Interviewer: The target is a terminase from a viral metagenome, possibly just one domain of it: MSELKTTPAGLTPVECISRTTRPSRYISGMGTLTWTPKADYPDEEGQPRRIEWLKDAKEIEYLLRAYSPPVFRVAHDLVQQAHDQAVVGYVQSAVERLLQGRQILAQDSRVDALLKNIETLVARVDALESKPRRRATRTEDES

The starting minibinder is: GVEIIYFDKSLKDPEEYFKEALKIIEKLPEEILENDRVLIVFPNYDEETGEEYYEIVDRLPEGNLLEMTVTKEEAEEMLKNAEQ

Every structure and binding outcome discussed here is a computational prediction, not a measurement.

What does E74Q do in the binder's third helix?

Designer: It ranks about the same and is not kept. E74 hydrogen-bonds to target T20 and T21. Glutamine keeps only the T20 bond but touches target P69, while binder N81 gains a bond to the backbone of target S68. The gains may offset the losses.

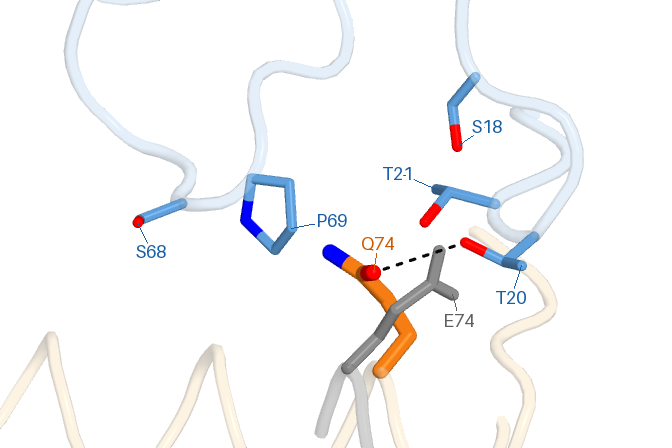
E74Q near target T20, T21 and P69, with the old side chain gray, the new one orange and target residues blue. Only one of the repeated predictions is pictured each time, with dashes for its possible hydrogen bonds; the discussion ignores those that don't recur across predictions.

Interviewer: What about R37W with L66F, in the binder's second and fourth strands?

Designer: Predicted binding is far weaker. R37 had hydrogen-bonded to target Y62, and L66 had nestled against target Y26, Y67 and F72. With both replaced, no reliable binding arrangement emerges, and I can't separate their effects.

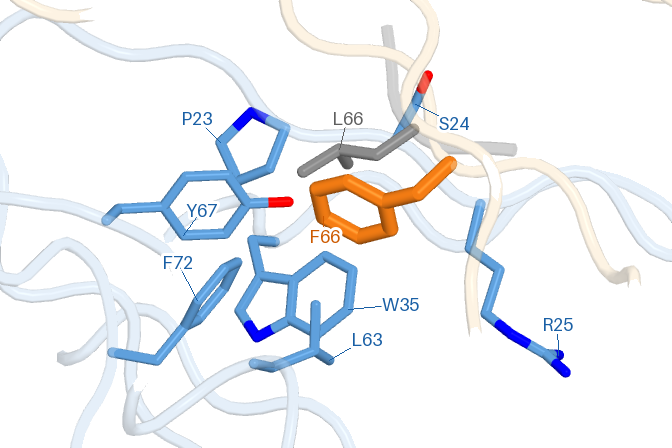
L66F with target Y67 and F72.

Interviewer: And R37W paired with D58F, in the third strand?

Designer: That design also ranks far worse, with no trustworthy placement. D58 had hydrogen-bonded to target Y62 and Y67, so the pair replaces both polar partners of Y62, which may be the problem.

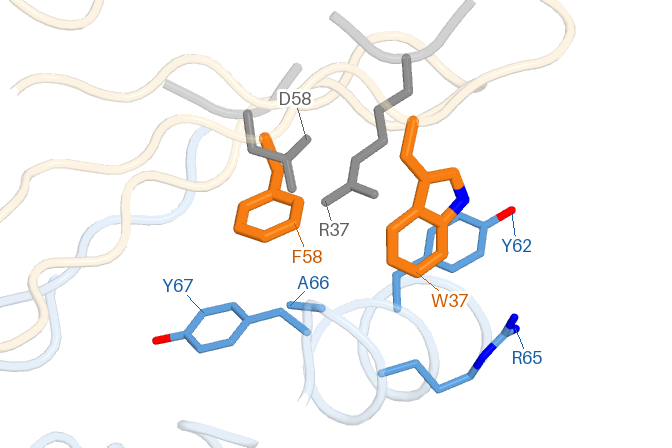
R37W and D58F with target Y62 and Y67.

Interviewer: How does D58I fare alone?

Designer: It is computed to be highly unfavorable, and the binding position becomes uncertain. Isoleucine cannot hydrogen-bond to the two target tyrosines, suggesting that hydrophobic contact is a poor replacement for aspartate's bonds.

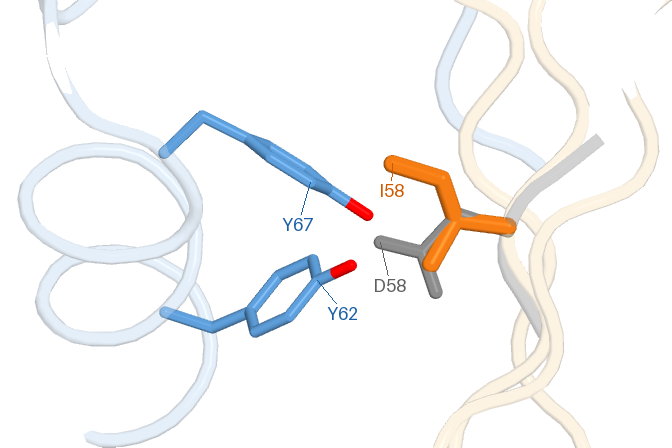
D58I with target Y62 and Y67.

Interviewer: And D58W?

Designer: It ranks worse, though less severely. Tryptophan rests against target Y67 but makes neither of aspartate's hydrogen bonds. The binder shifts, and its R37 loses the bond to target Y62, which binder E62 now contacts instead.

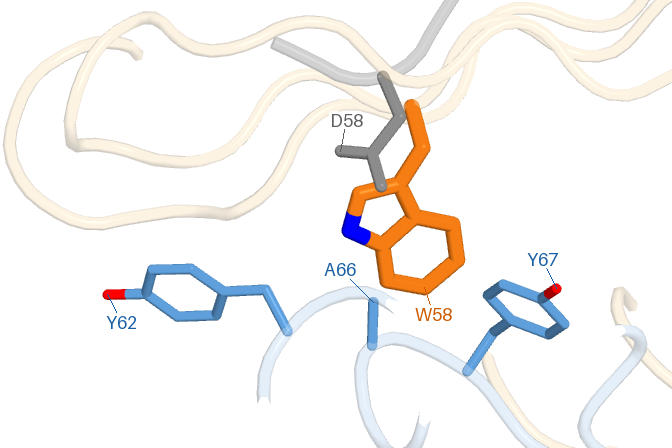
D58W with target Y62, A66 and Y67.

Interviewer: What happens with N64S and L66N, both in the fourth strand?

Designer: The pair is predicted to be very harmful, leaving no dependable model of the complex. N64 had hydrogen-bonded to target Y26 and E59. Serine may be too short for that, and asparagine too polar for the aromatic patch around binder position 66. Either could be responsible.

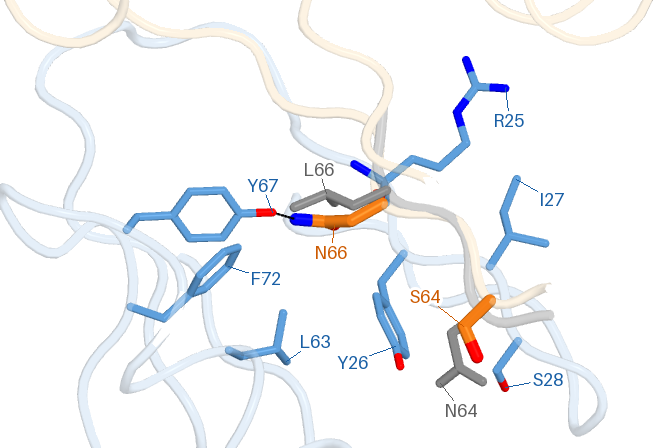
N64S and L66N with target Y26, Y67 and F72.

Interviewer: What about L66F by itself?

Designer: Predicted binding is weaker. Phenylalanine keeps target F72 and reaches P23, but gives up Y26 and Y67, so leucine's shape seems to fit better. The drop is smaller than with R37W included, suggesting that substitution added harm.

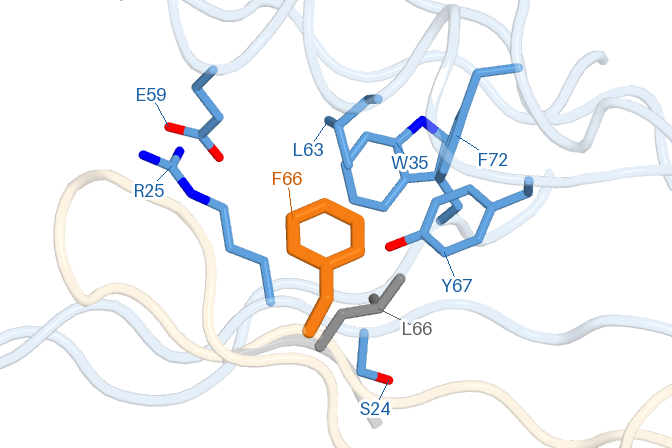
L66F with target Y67 and F72.

Interviewer: How about N44G in the second strand with T69E in the fourth?

Designer: This design ranks better and becomes the running best, though the contacts don't explain why. Position 44 has no consistent target contact before or after. T69 had paired backbones with target R22, whereas glutamate only grazes target T20 and T21. Neither substitution can take the credit alone.

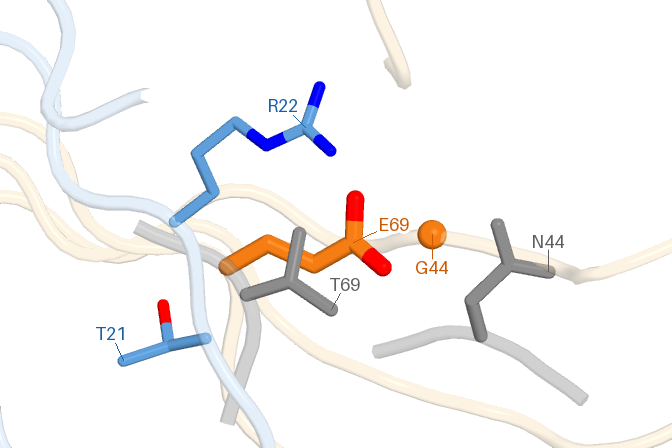
T69E and N44G, with target T21 and R22.

Interviewer: On that background, what does N64F do?

Designer: It is predicted to be harmless but no help, so asparagine stays. Here N64 touches target I27 and hydrogen-bonds to E59, while phenylalanine lies against target Y26 and E59. The added surface may compensate for the lost bond.

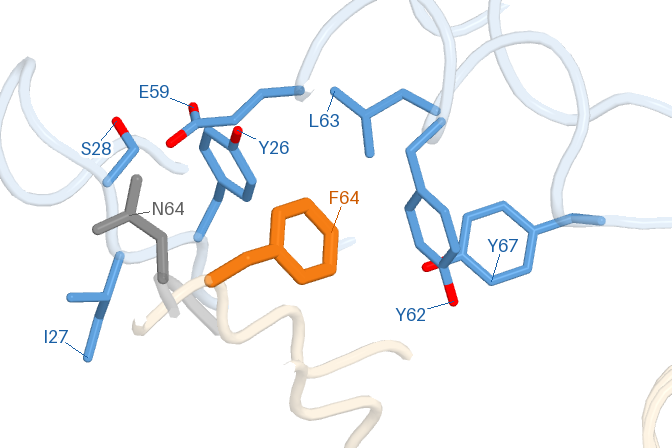
N64F with target Y26, I27 and E59.

Interviewer: And P14A, in the first helix?

Designer: The ranking is essentially unchanged, and proline stays. It rests against target S24, which alanine only brushes, so that contact probably contributes little.

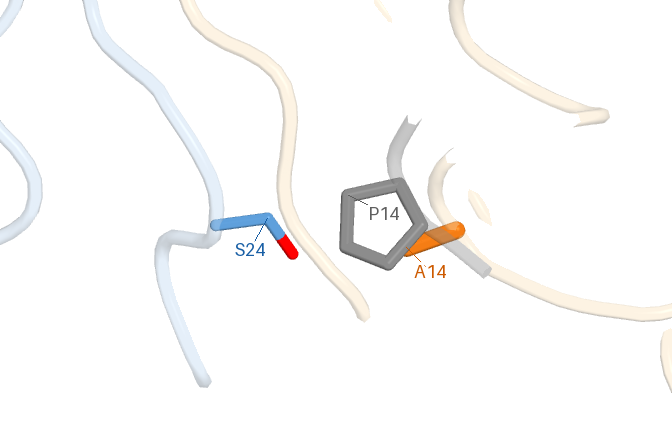
P14A near target S24, with the old binder superimposed on the new pose.

Interviewer: What about N81E, in the third helix?

Designer: It is computed to be strongly unfavorable, with no convincing placement on the target. N81 hydrogen-bonds to the backbone of target S68. Asparagine can donate a hydrogen bond and charged glutamate cannot, which may account for the loss.

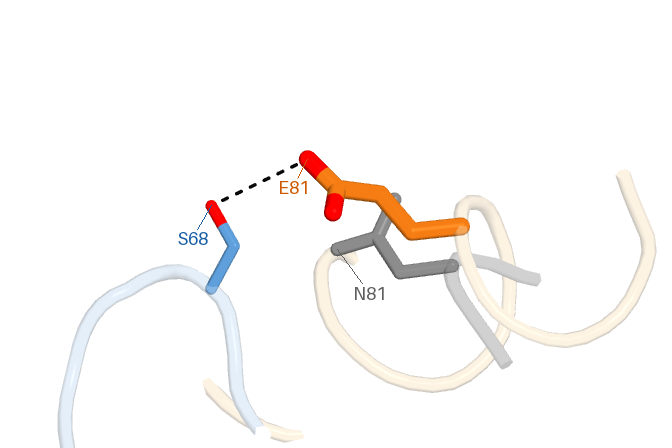
N81E with target S68.

Interviewer: What does E67Q do in the fourth strand?

Designer: Predicted binding is stronger, making this the running best. In the preceding model, E67 only pairs backbones with target S24. Glutamine does so with both S24 and R25 and adds side-chain hydrogen bonds to them. Binder E69 also gains a salt bridge to target R22. An amide both donates and accepts hydrogen bonds, which may help seat the strand.

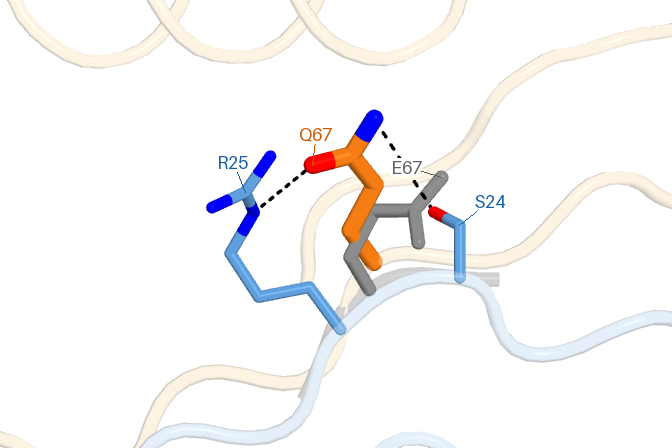
E67Q with target S24 and R25.

Interviewer: How does D58F fare on this background, without R37W?

Designer: It ranks far worse, and no credible complex is predicted. All three hydrophobic replacements for D58 do poorly, which points to the lost bonds with target Y62 and Y67. Size alone doesn't explain it, since tryptophan costs least.

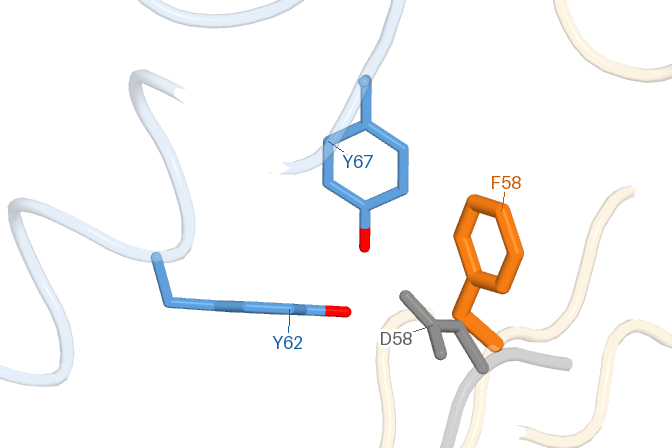
D58F with target Y62 and Y67.

Interviewer: What about Q67L together with E77K, in the third helix?

Designer: The combination is predicted to be harmful. Leucine preserves the backbone pairing and leans on target R25, but lacks glutamine's side-chain bonds. Lysine hardly reaches target S68, which E77 had rested against. This design alone can't apportion the loss.

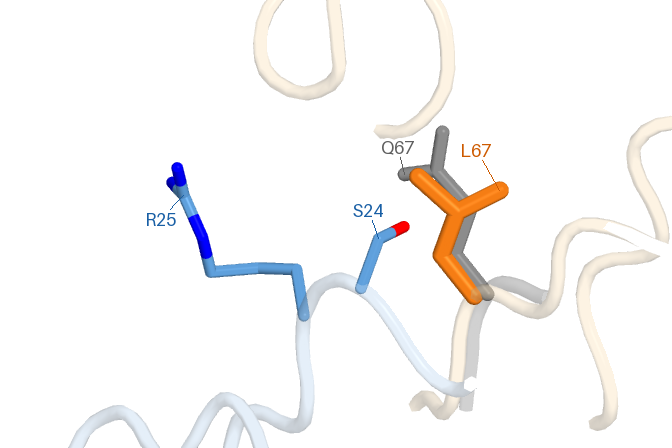
Q67L with target S24 and R25.

Interviewer: And L65D, in the fourth strand?

Designer: Predicted binding is much weaker. The backbone bond to target I27 survives, but leucine's side-chain contact with it disappears, as does the side-chain bond from binder Q67 to target R25. A short, charged group is probably a poor neighbor for isoleucine.

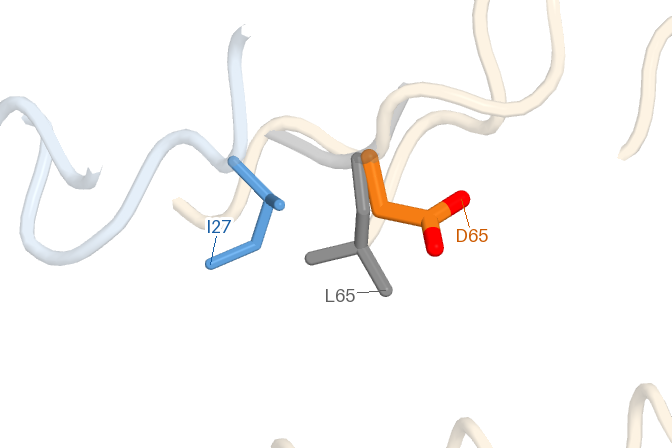
L65D with target I27.

Interviewer: What happens with E15Q in the first helix and L60V in the third strand?

Designer: That design ranks far worse. Neutral glutamine loses the salt bridge from E15 to target R25, while valine still touches target Y62, as leucine did. The binder shifts, and its F18 also leaves R25. The lost charge is a plausible cause, but it isn't isolated.

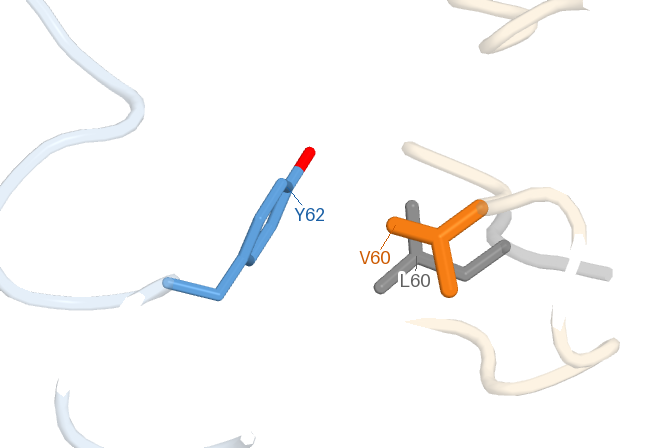
L60V with target Y62.

Interviewer: How does Q67L do alone?

Designer: It is computed to be unfavorable even without E77K. Leucine retains only the backbone pairing with target S24, and binder E15 loses its salt bridge to target R25. Glutamine's polar group may help organize this region.

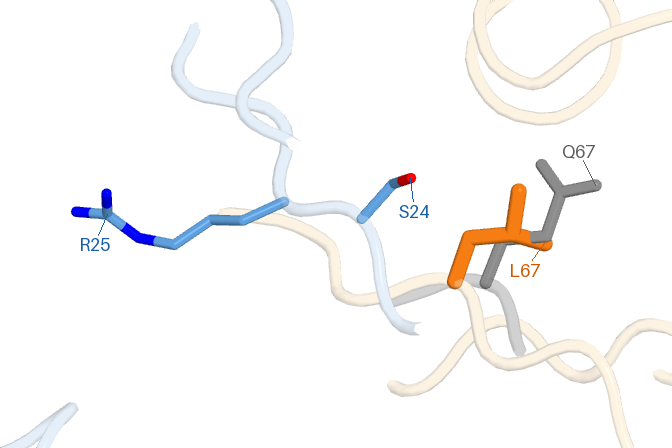
Q67L with target S24 and R25.

Interviewer: What about E74Y and M78L, both in the third helix?

Designer: Together they rank worse. Tyrosine lies against target T21, S68 and P69 and bonds to the P69 backbone, but forfeits glutamate's bonds to T20 and T21. Leucine keeps methionine's contact with target Y67. The lost bonds may matter, though either substitution could contribute.

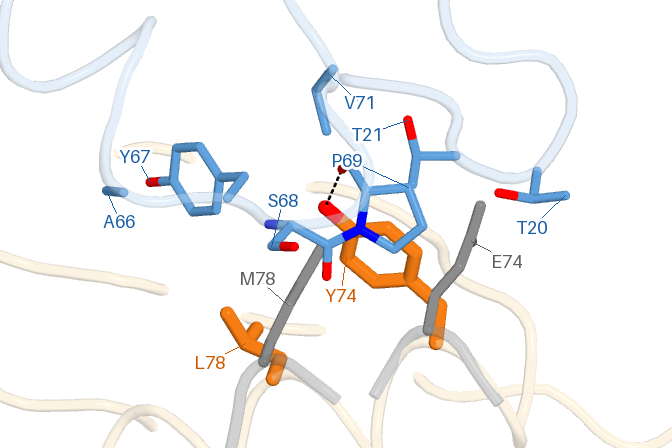
E74Y and M78L with target T20, T21, Y67, S68 and P69.

Interviewer: And Q67F?

Designer: Predicted binding is weaker. Phenylalanine maintains the backbone pairing with target S24 and R25 and lies against R25, but cannot form glutamine's side-chain bonds. As with leucine, nonpolar contact seems an inadequate replacement.

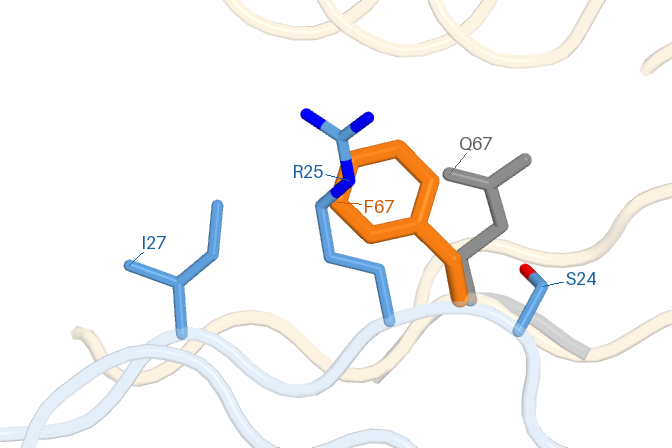
Q67F with target S24, R25 and I27.

Interviewer: Which design is best overall?

Designer: The one carrying N44G, E67Q and T69E. It ranks far better than the start, and its interface is predicted with confidence. Its sequence is: GVEIIYFDKSLKDPEEYFKEALKIIEKLPEEILENDRVLIVFPGYDEETGEEYYEIVDRLPEGNLLQMEVTKEEAEEMLKNAEQ

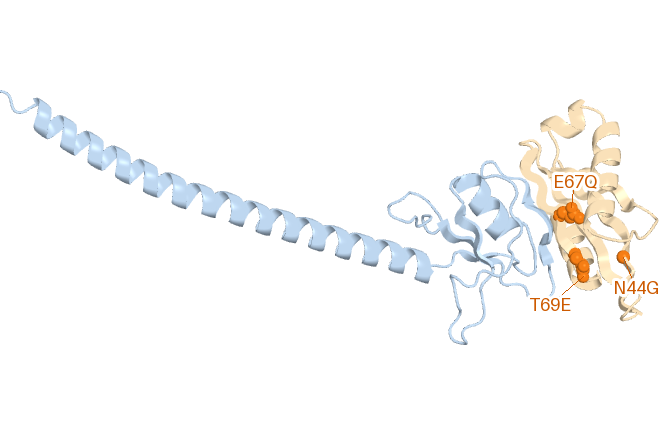
The final complex, with the target pale blue, the binder pale orange and side chains that differ from the start as orange spheres.

Interviewer: What does this target want from a binder?

Designer: The predictions favor a strand that pairs backbones with target R22, S24, R25 and I27. Along that binder strand, they favor leucine at 65 against target I27, leucine at 66 among target Y26, Y67 and F72, and glutamine at 67 bonding to target S24 and R25. Binder E69 pairs with target R22, though its benefit is never separated from N44G.

Around the strand, they favor aspartate at binder position 58 for target Y62 and Y67, and asparagine at 81 for target S68. Keeping binder R37 for target Y62, E15 for target R25 and E74 for target T20 and T21 looks prudent, but the evidence comes from paired substitutions, and E74Q is tolerated, as are P14A and N64F.

The predictions argue against hydrophobic side chains at binder positions 58 and 67, aspartate at 65, phenylalanine at 66 and glutamate at 81.